# A minibinder against a phage virion morphogenesis protein

The starting design is a 71-residue minibinder with two strands and two helices. Its first strand pairs with a strand of the target, the phage virion morphogenesis protein of *Phascolarctobacterium faecium*, while its helices and second strand rest against the surrounding target helices. All structures and outcomes here come from computation rather than measurement.

Target sequence: MKFYAKVTSNDLTKALASISAWDGKTRLAVENALQNGTKAVARGANQRVAQRSGKLKKSIKTGFDRRKPEGMVRAKTPYAHIVEFGSKSYTVRAKNKKALTIPGGSALVLRKSAKIPARKGRPFIKPAFEAEEPKIVSNIRKVLNK

Starting design: GDLIYRISYRPRPDVTDEEIDAGLAKVLAEYKAEIAAGGPKLSEAEKRELRRKYAAKVRALGFLALDPTVS

Computed backbone of the complex, before any changes:
Amino acid sequence: MKFYAKVTSNDLTKALASISAWDGKTRLAVENALQNGTKAVARGANQRVAQRSGKLKKSIKTGFDRRKPEGMVRAKTPYAHIVEFGSKSYTVRAKNKKALTIPGGSALVLRKSAKIPARKGRPFIKPAFEAEEPKIVSNIRKVLNK
Amino acid sequence: GDLIYRISYRPRPDVTDEEIDAGLAKVLAEYKAEIAAGGPKLSEAEKRELRRKYAAKVRALGFLALDPTVS
């Protein structure tokens, strides 16, 4: 079964297309402004990642879907969510071994269970977006108002 | 999985469907009236200018904003 998108965003996109803010040149220019803005957000996110987090910095990639249109900033590490948002304290249990490996120490620790402490978030993508948003909107307005 | 921020240009969350429909309906009615007044004598260039004029009016309603989402 198809999952319907929000009717209001689809209807507004159709209305703009029918009145032609979205002729081929205007559509392309809006797509380019959004894509360039997405790249600027990714650069800003990269600058906000701590220097010792080189794997996280290298993992920041962009993508763009012209049909929506939609930009993507992606951090491709298993811990990126924890860096952005933090985490709550929780308890882990050994599954297939008698012991766990617990990250963050200088030595591995053998345990059947461990309490993982809460971590404070250090957002890097959200503040980069907030810094770039006015510029992206301004660039799109310039394209659309000509 | 990966941490993904998606950035779209879409309606502001503080604008209701009714406000959007009313604003678009007004601009579309004005556009249709001007097309009808010019009728068959409008050139393609003139029709293109009218579309550009009324596209600017739709944009001036201010319904669109960037809308980041996270997954």

Binder Leu3, Tyr5 and Ile7 make backbone hydrogen bonds to target Ala75, Val73 and Gly71, respectively. Alongside, binder Asp2 and Arg6 form salt bridges with target Arg74 and Glu70. Each trial edits the best design so far, called the parent sequence.

## Along the paired strand

Trial 1 combines Y5S, R10K and L66F. Binder Tyr5 hydrogen-bonds to target Glu84 and lies against Ile125 and Lys126. Binder Arg10 has no stable partner, and Leu66 covers target Phe129, Glu133, Ile136 and Val137. The variant is predicted to bind less avidly than the parent sequence. No reliable bound structure emerges. Losing the tyrosine ring is a plausible cause, but the edits cannot be separated.

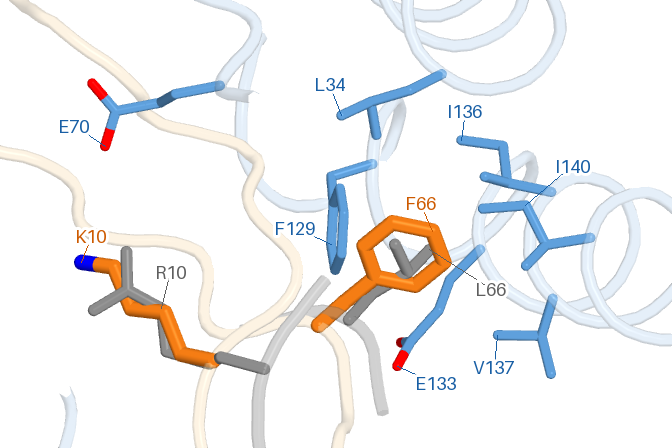
L66F and R10K, with old side chains in gray, new ones in orange and target residues, including Glu70, Phe129 and Ile136, in blue. Here and below, any dashes link polar atoms that lie close in one sampled model; only those that persist from model to model count as bonds in the text.

Trial 2 makes L3N. Binder Leu3 sits in a pocket formed by target Ala80, His81, Glu84, Phe85, Phe124 and Ile125. The prediction is impaired binding. Again the binder cannot be placed with confidence, probably because burying an amide in this largely nonpolar pocket costs hydration without supplying hydrogen bonds in return.

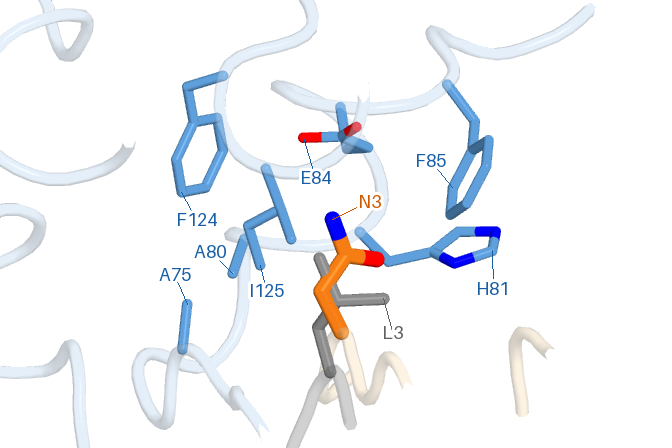
L3N among target His81, Phe85, Phe124 and Ile125.

Trial 3 combines Y9E, D21E and R51S. Binder Tyr9 leans on target Ile140 and Leu144, binder Asp21 has no regular contact, and binder Arg51 meets target Ser20. Next to the parent sequence, the variant is predicted to bind far better, and all three edits are carried forward. The binder shifts, and its Ser51 hydrogen-bonds to the backbone of target Ile19. Binder Glu9 only grazes target Ser9, Leu12 and Leu16, as binder Glu21 does target Tyr4 and Val7. Shedding two bulky side chains may permit a better seating, though no single edit can take the credit.

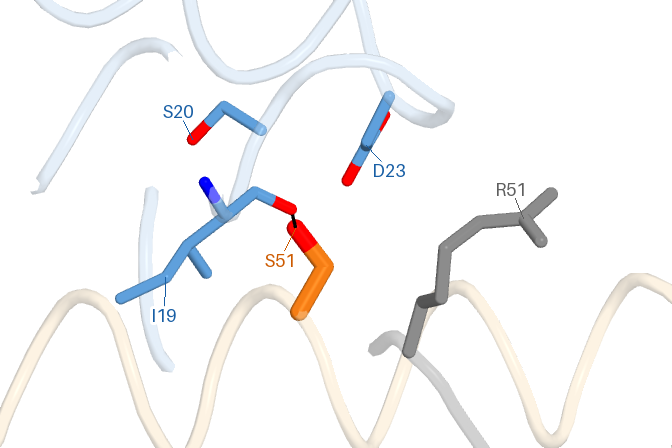
R51S beside target Ile19, Ser20 and Asp23.

## Between the target's terminal helices

Trial 4 makes L64V. In the shifted pose, binder Leu64 occupies the patch of target Phe129, Glu133, Ile136 and Val137. The variant is expected to bind far less avidly than the parent sequence. Valine lies against target Leu12 instead, as the leucine did in the starting design. The shorter, beta-branched side chain seems unable to hold the strand in its new place.

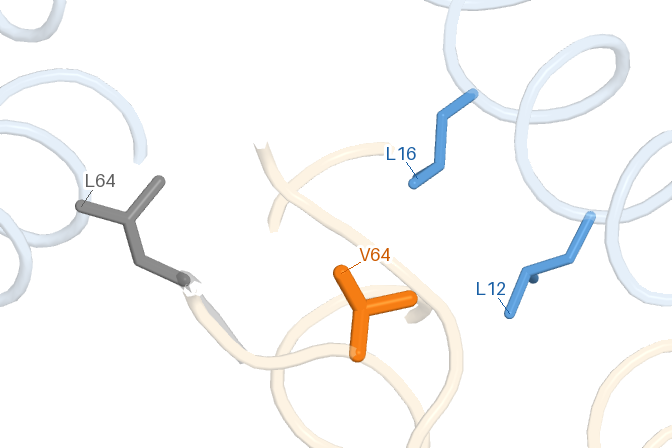
L64V near target Leu12 and Leu16, with the old binder laid onto the new pose.

Trial 5 makes L24F in the first helix, where binder Leu24 touches target Asp11 and Leu12. Modelling gives greatly impaired binding. The ring contacts target Leu12 and Ala15, and binder Ile7 loses its packing against target Gly71. Extra bulk between the helices may disturb the fit as far away as the paired strand.

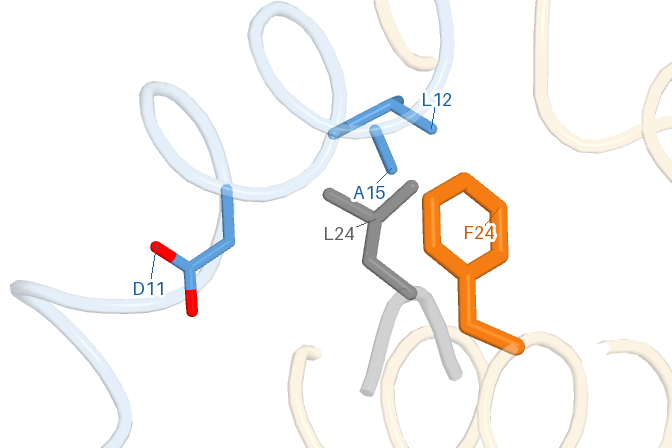
L24F with target Asp11, Leu12 and Ala15.

Trial 6 combines P11V, V27I and R48N. Binder Pro11 nestles against target Val7, Thr8 and Leu12, binder Val27 brushes target Ile19, and binder Arg48 rests on target Asp23. Compared with the parent sequence, the variant is expected to bind far worse. Binder Val11 keeps only target Leu12, the isoleucine finds no lasting partner, and the asparagine still meets target Asp23. Losing the proline's snug fit may contribute.

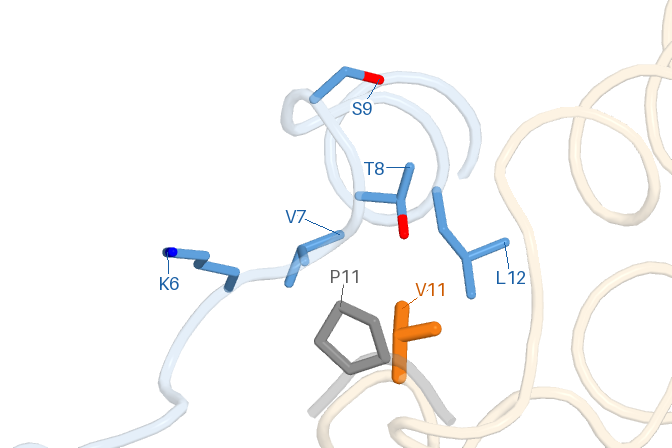
P11V beside target Val7, Thr8 and Leu12.

Trial 7 makes E9V. Binder Glu9 lightly touches target Ser9, Leu12 and Leu16. The variant is predicted to bind much less avidly than the parent sequence. The pose moves, valine settles on target Ile19, and binder Pro11 and Leu28 lose target Thr8 and Ala15, respectively. A new hydrophobic contact here apparently comes at the expense of the overall seating.

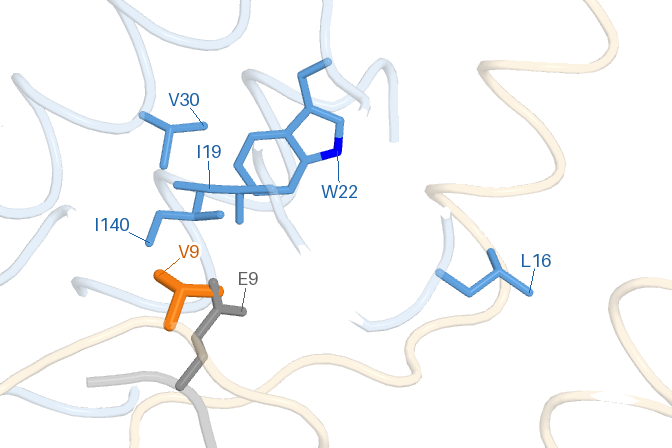
E9V with target Leu16, Ile19, Trp22, Val30 and Ile140.

## The rim of the interface

Trial 8 makes A65W on the second strand, where binder Ala65 just reaches target Phe129. The computed result is severely impaired binding. Tryptophan finds no consistent target contact, and binder Arg52 loses its hydrogen bond and packing with target Lys146. The effect looks indirect, and the contacts do not establish its cause.

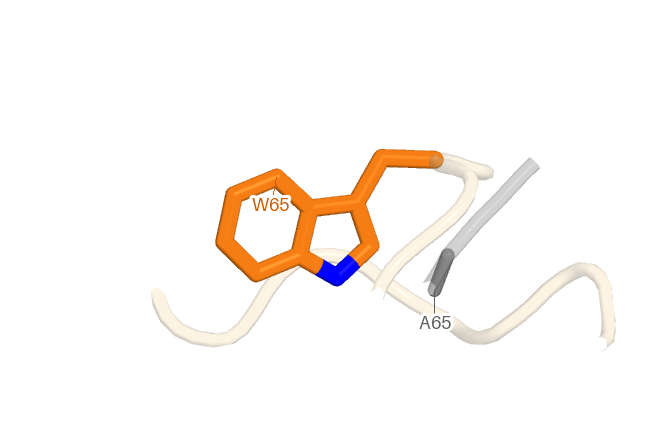
A65W, with the old binder laid onto the new pose and no target residue close enough to draw.

Trial 9 makes A45E in the second helix, where binder Ala45 does not engage the target. Next to the parent sequence, the variant is predicted to bind better, and A45E is carried forward. The glutamate has no stable partner either, although binder Asp2 regains the salt bridge to target Arg74 that it lost in trial 3. Local contacts do not explain the gain; overall charge or helix behaviour might.

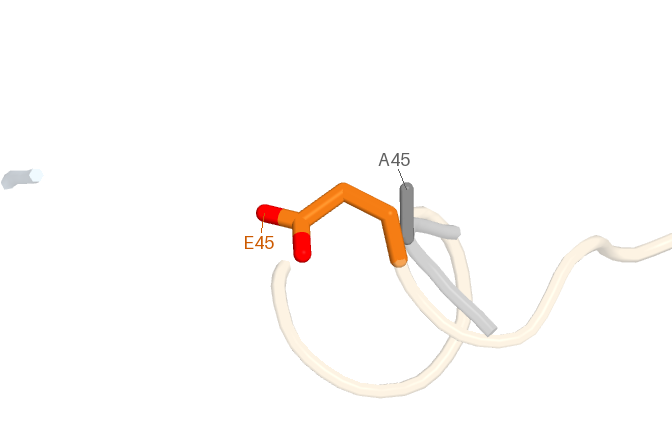
A45E, with no target residue close enough to draw.

## The binder's strands and second helix

Trial 10 combines I4M, R52F and L66F. Binder Ile4 lies on target Met72 and Arg74, binder Arg52 on target Thr26 and Leu144, and binder Leu66 now on target Lys126 and Phe129. The variant is expected to bind far less avidly than the parent sequence. Methionine keeps the same partners, binder Phe52 retains only target Leu144, and binder Phe66 reaches target Leu34, Phe129, Ile136, Val137 and Ile140. That ring may compete for the patch held by binder Leu64.

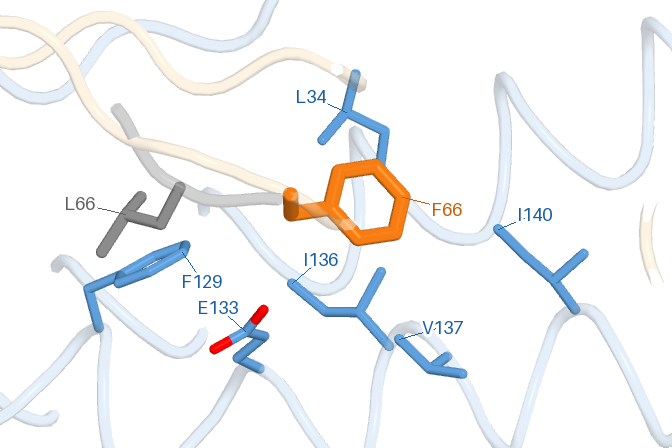
L66F among target Leu34, Phe129, Ile136 and Ile140, with the old binder laid onto the new pose.

Trial 11 combines R6W, I7V and E18D. Binder Arg6 touches target Glu70, binder Ile7 fits against target Thr38, Val41, Gly71 and Phe129, and binder Glu18 has no regular partner. The prediction is impaired binding. Tryptophan adds a contact with target Met72, while valine keeps the backbone pairing but loses target Thr38, Val41 and Phe129. An underfilled pocket is a reasonable suspect, though I7V is not tested alone.

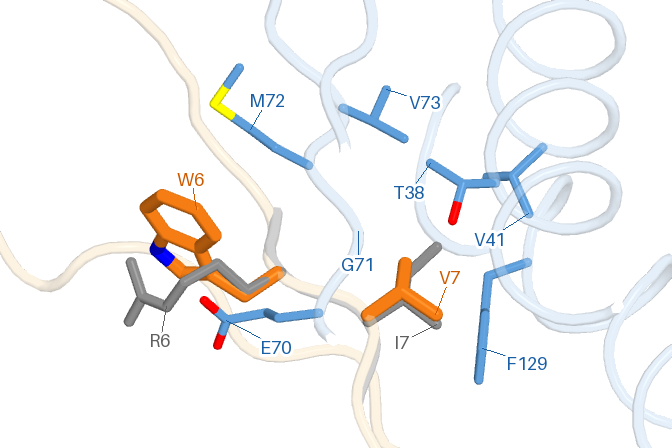
I7V and R6W with target Thr38, Val41, Glu70, Met72 and Phe129.

Trial 12 combines E18D, R59I and L66R. Binder Glu18 is unengaged, Arg59 leans on target Leu16, and binder Leu66 touches target Lys126 and Phe129. Relative to the parent sequence, the variant is expected to bind far worse. There is no dependable pose to inspect. An arginine near target Lys126 could be repelled, and beta-branched isoleucine could unsettle the binder's helix.

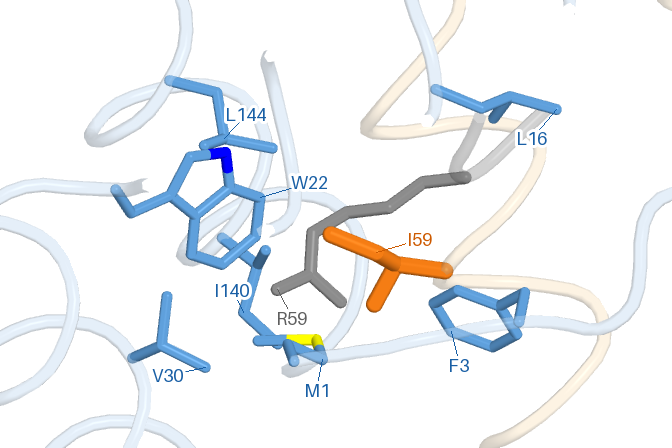
R59I with target Phe3, Leu16, Trp22 and Leu144.

Trial 13 combines G1T, R6K and S51W. The backbone of binder Gly1 hydrogen-bonds to target Pro78 and His81, binder Arg6 meets target Glu70, and binder Ser51 now lies against target Trp22. The variant is predicted to bind much less avidly than the parent sequence. Threonine only skims the glycine's site, and the new lysine sits near the like charge of target Lys68. These costs may outweigh the tryptophan's packing against target Ile19 and Trp22 and its hydrogen bond to the Ile19 backbone.

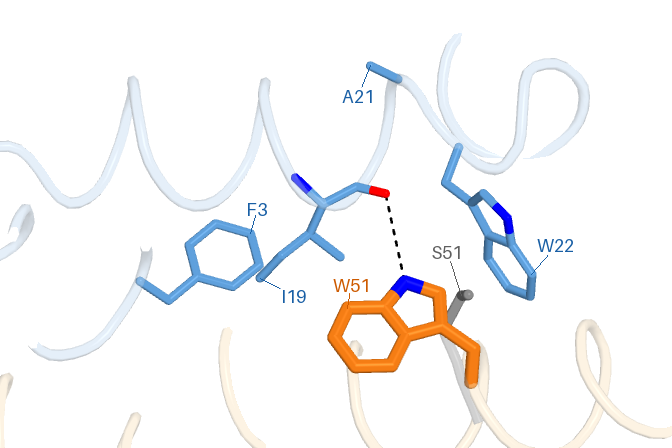
S51W beside target Phe3, Ile19, Ala21 and Trp22.

Trial 14 makes A56Q, where binder Ala56 grazes target Leu144. Modelling gives greatly impaired binding. Glutamine hydrogen-bonds to that leucine's backbone, but binder Gly1 loses its bonds to target Pro78 and His81, and binder Ile7 leaves target Thr38. Accommodating the longer side chain seems to compromise the first strand's fit.

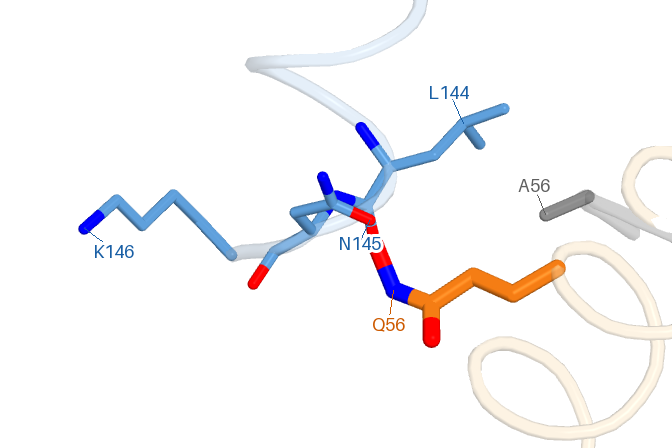
A56Q next to target Leu144, Asn145 and Lys146.

## Packing against the target's helices

Trial 15 combines E18K, Y31F and L64F. Binder Glu18 has no lasting contact, Tyr31 rests on target Ile19 and hydrogen-bonds to its backbone, and binder Leu64 covers target Phe129, Glu133 and Ile136. Next to the parent sequence, the variant is predicted to bind far worse. Binder Phe31 touches target Ile19 and Trp22 but lacks the hydrogen bond, and binder Phe64 moves to target Leu12. The resemblance to L64V suggests that leaving the patch is part of the cost.

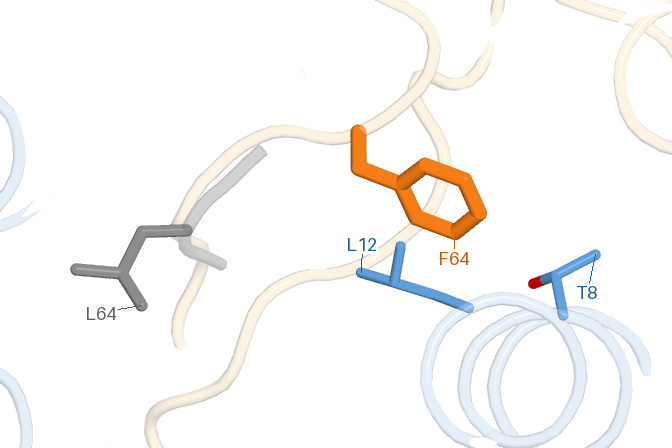
L64F near target Thr8 and Leu12, with the old binder laid onto the new pose.

Trial 16 makes E9R. Binder Glu9 now only brushes target Ser9 and Leu12. The variant is expected to bind far less avidly than the parent sequence. Arginine reaches target Ile140, as the original tyrosine did, the pose shifts, and binder Gly1 loses its hydrogen bonds. Together with E9V, this suggests that glutamate helps by staying off hydrophobic surfaces that draw the binder into other poses.

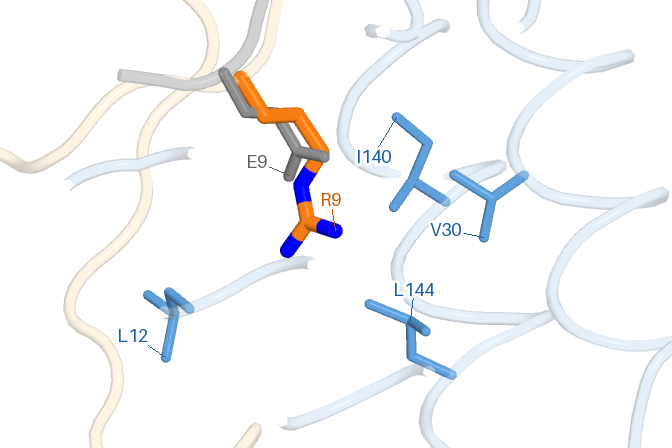
E9R with target Leu12, Val30, Ile140 and Leu144.

Trial 17 combines Y5F, R52S and L64Y. Binder Tyr5 hydrogen-bonds to target Glu84 and touches Ile125, binder Arg52 spans target Thr26 and Leu144, and binder Leu64 holds the patch around target Phe129. The computed result is severely impaired binding. In a shifted pose, binder Phe5 keeps its packing but cannot hydrogen-bond to target Glu84. Serine bonds to target Asp23, and binder Tyr64 moves to target Leu34 and Ile140. Any of these changes could contribute.

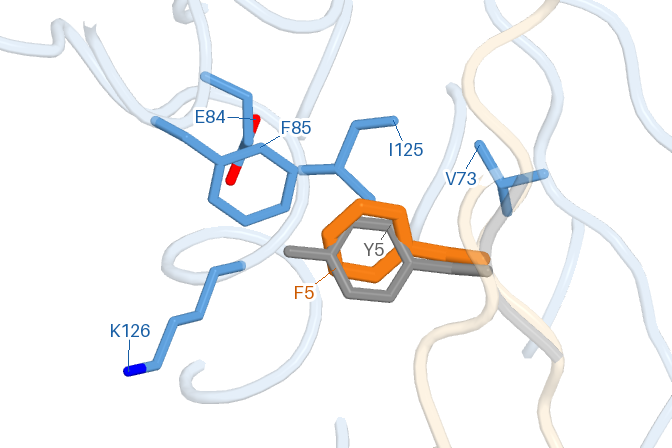
Y5F among target Val73, Glu84, Phe85, Ile125 and Lys126.

Trial 18 combines I4M, Y5E and R52Q. Binder Ile4 contacts target Met72 and Arg74, binder Tyr5 target Val73, Glu84 and Ile125, and binder Arg52 target Thr26 and Leu144. Compared with the parent sequence, the variant is expected to bind far worse. Its placement is too uncertain to assign contacts. Replacing the ring with a negative charge beside target Glu84 is a plausible liability.

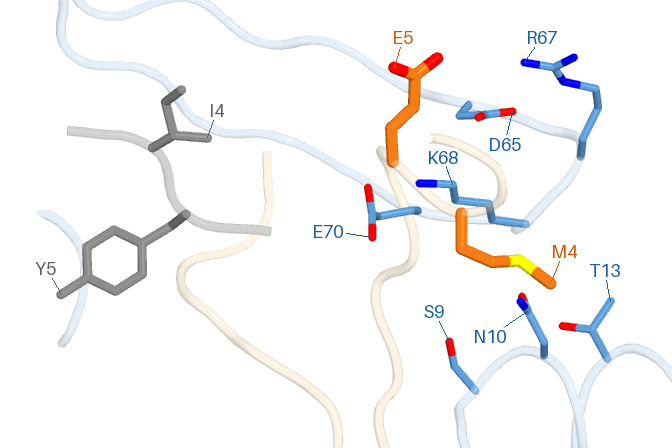
Y5E and I4M with target Ser9, Asn10, Arg67, Lys68 and Glu70, the variant laid onto the earlier design's pose.

## The whole interface

The best design comes from trial 9 and carries Y9E, D21E, A45E and R51S. It is predicted to bind far better than the starting design, with a confidently modelled interface.

Final design: GDLIYRISERPRPDVTDEEIEAGLAKVLAEYKAEIAAGGPKLSEEEKRELSRKYAAKVRALGFLALDPTVS

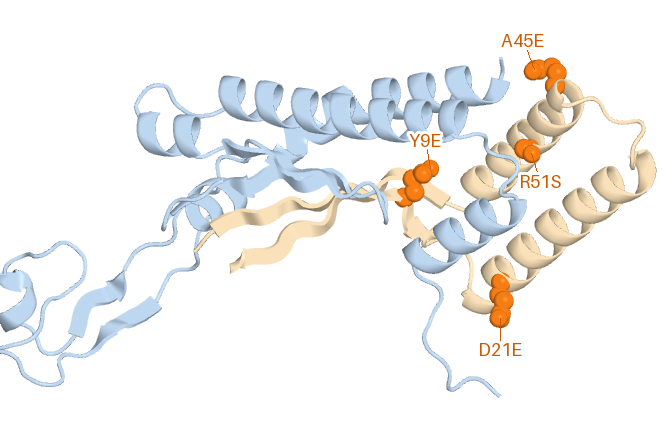
The final complex, with the target pale blue, the binder pale orange and the side chains changed by Y9E, D21E, A45E and R51S as orange spheres.

The predictions favor a binder strand paired with target Gly71, Val73 and Ala75. It needs a hydrophobic Leu3 for the pocket around target Phe85 and Phe124. Combined edits also suggest keeping binder Tyr5, with its ring and its hydroxyl for target Glu84, and binder Ile7, which reaches target Thr38, Val41 and Phe129.

Around that strand, the predictions favor leucine at binder position 64 for the patch at target Phe129 and Ile136, and at position 24 against target Leu12. Glutamate is preferred at binder positions 9 and 45 despite little or no contact, and alanine at 56 and 65. Binder Gly1, Pro11, Glu21, Tyr31 and Ser51 are worth retaining, though none is tested alone.

Avoid polar replacements for binder Leu3, extra bulk at positions 24, 56 and 65, and probably like charges near target Lys68, Glu84 or Lys126. Judge any new contact by what it does to the rest of the interface, since an added hydrogen bond or hydrophobic contact here often comes with losses elsewhere and weaker predicted binding.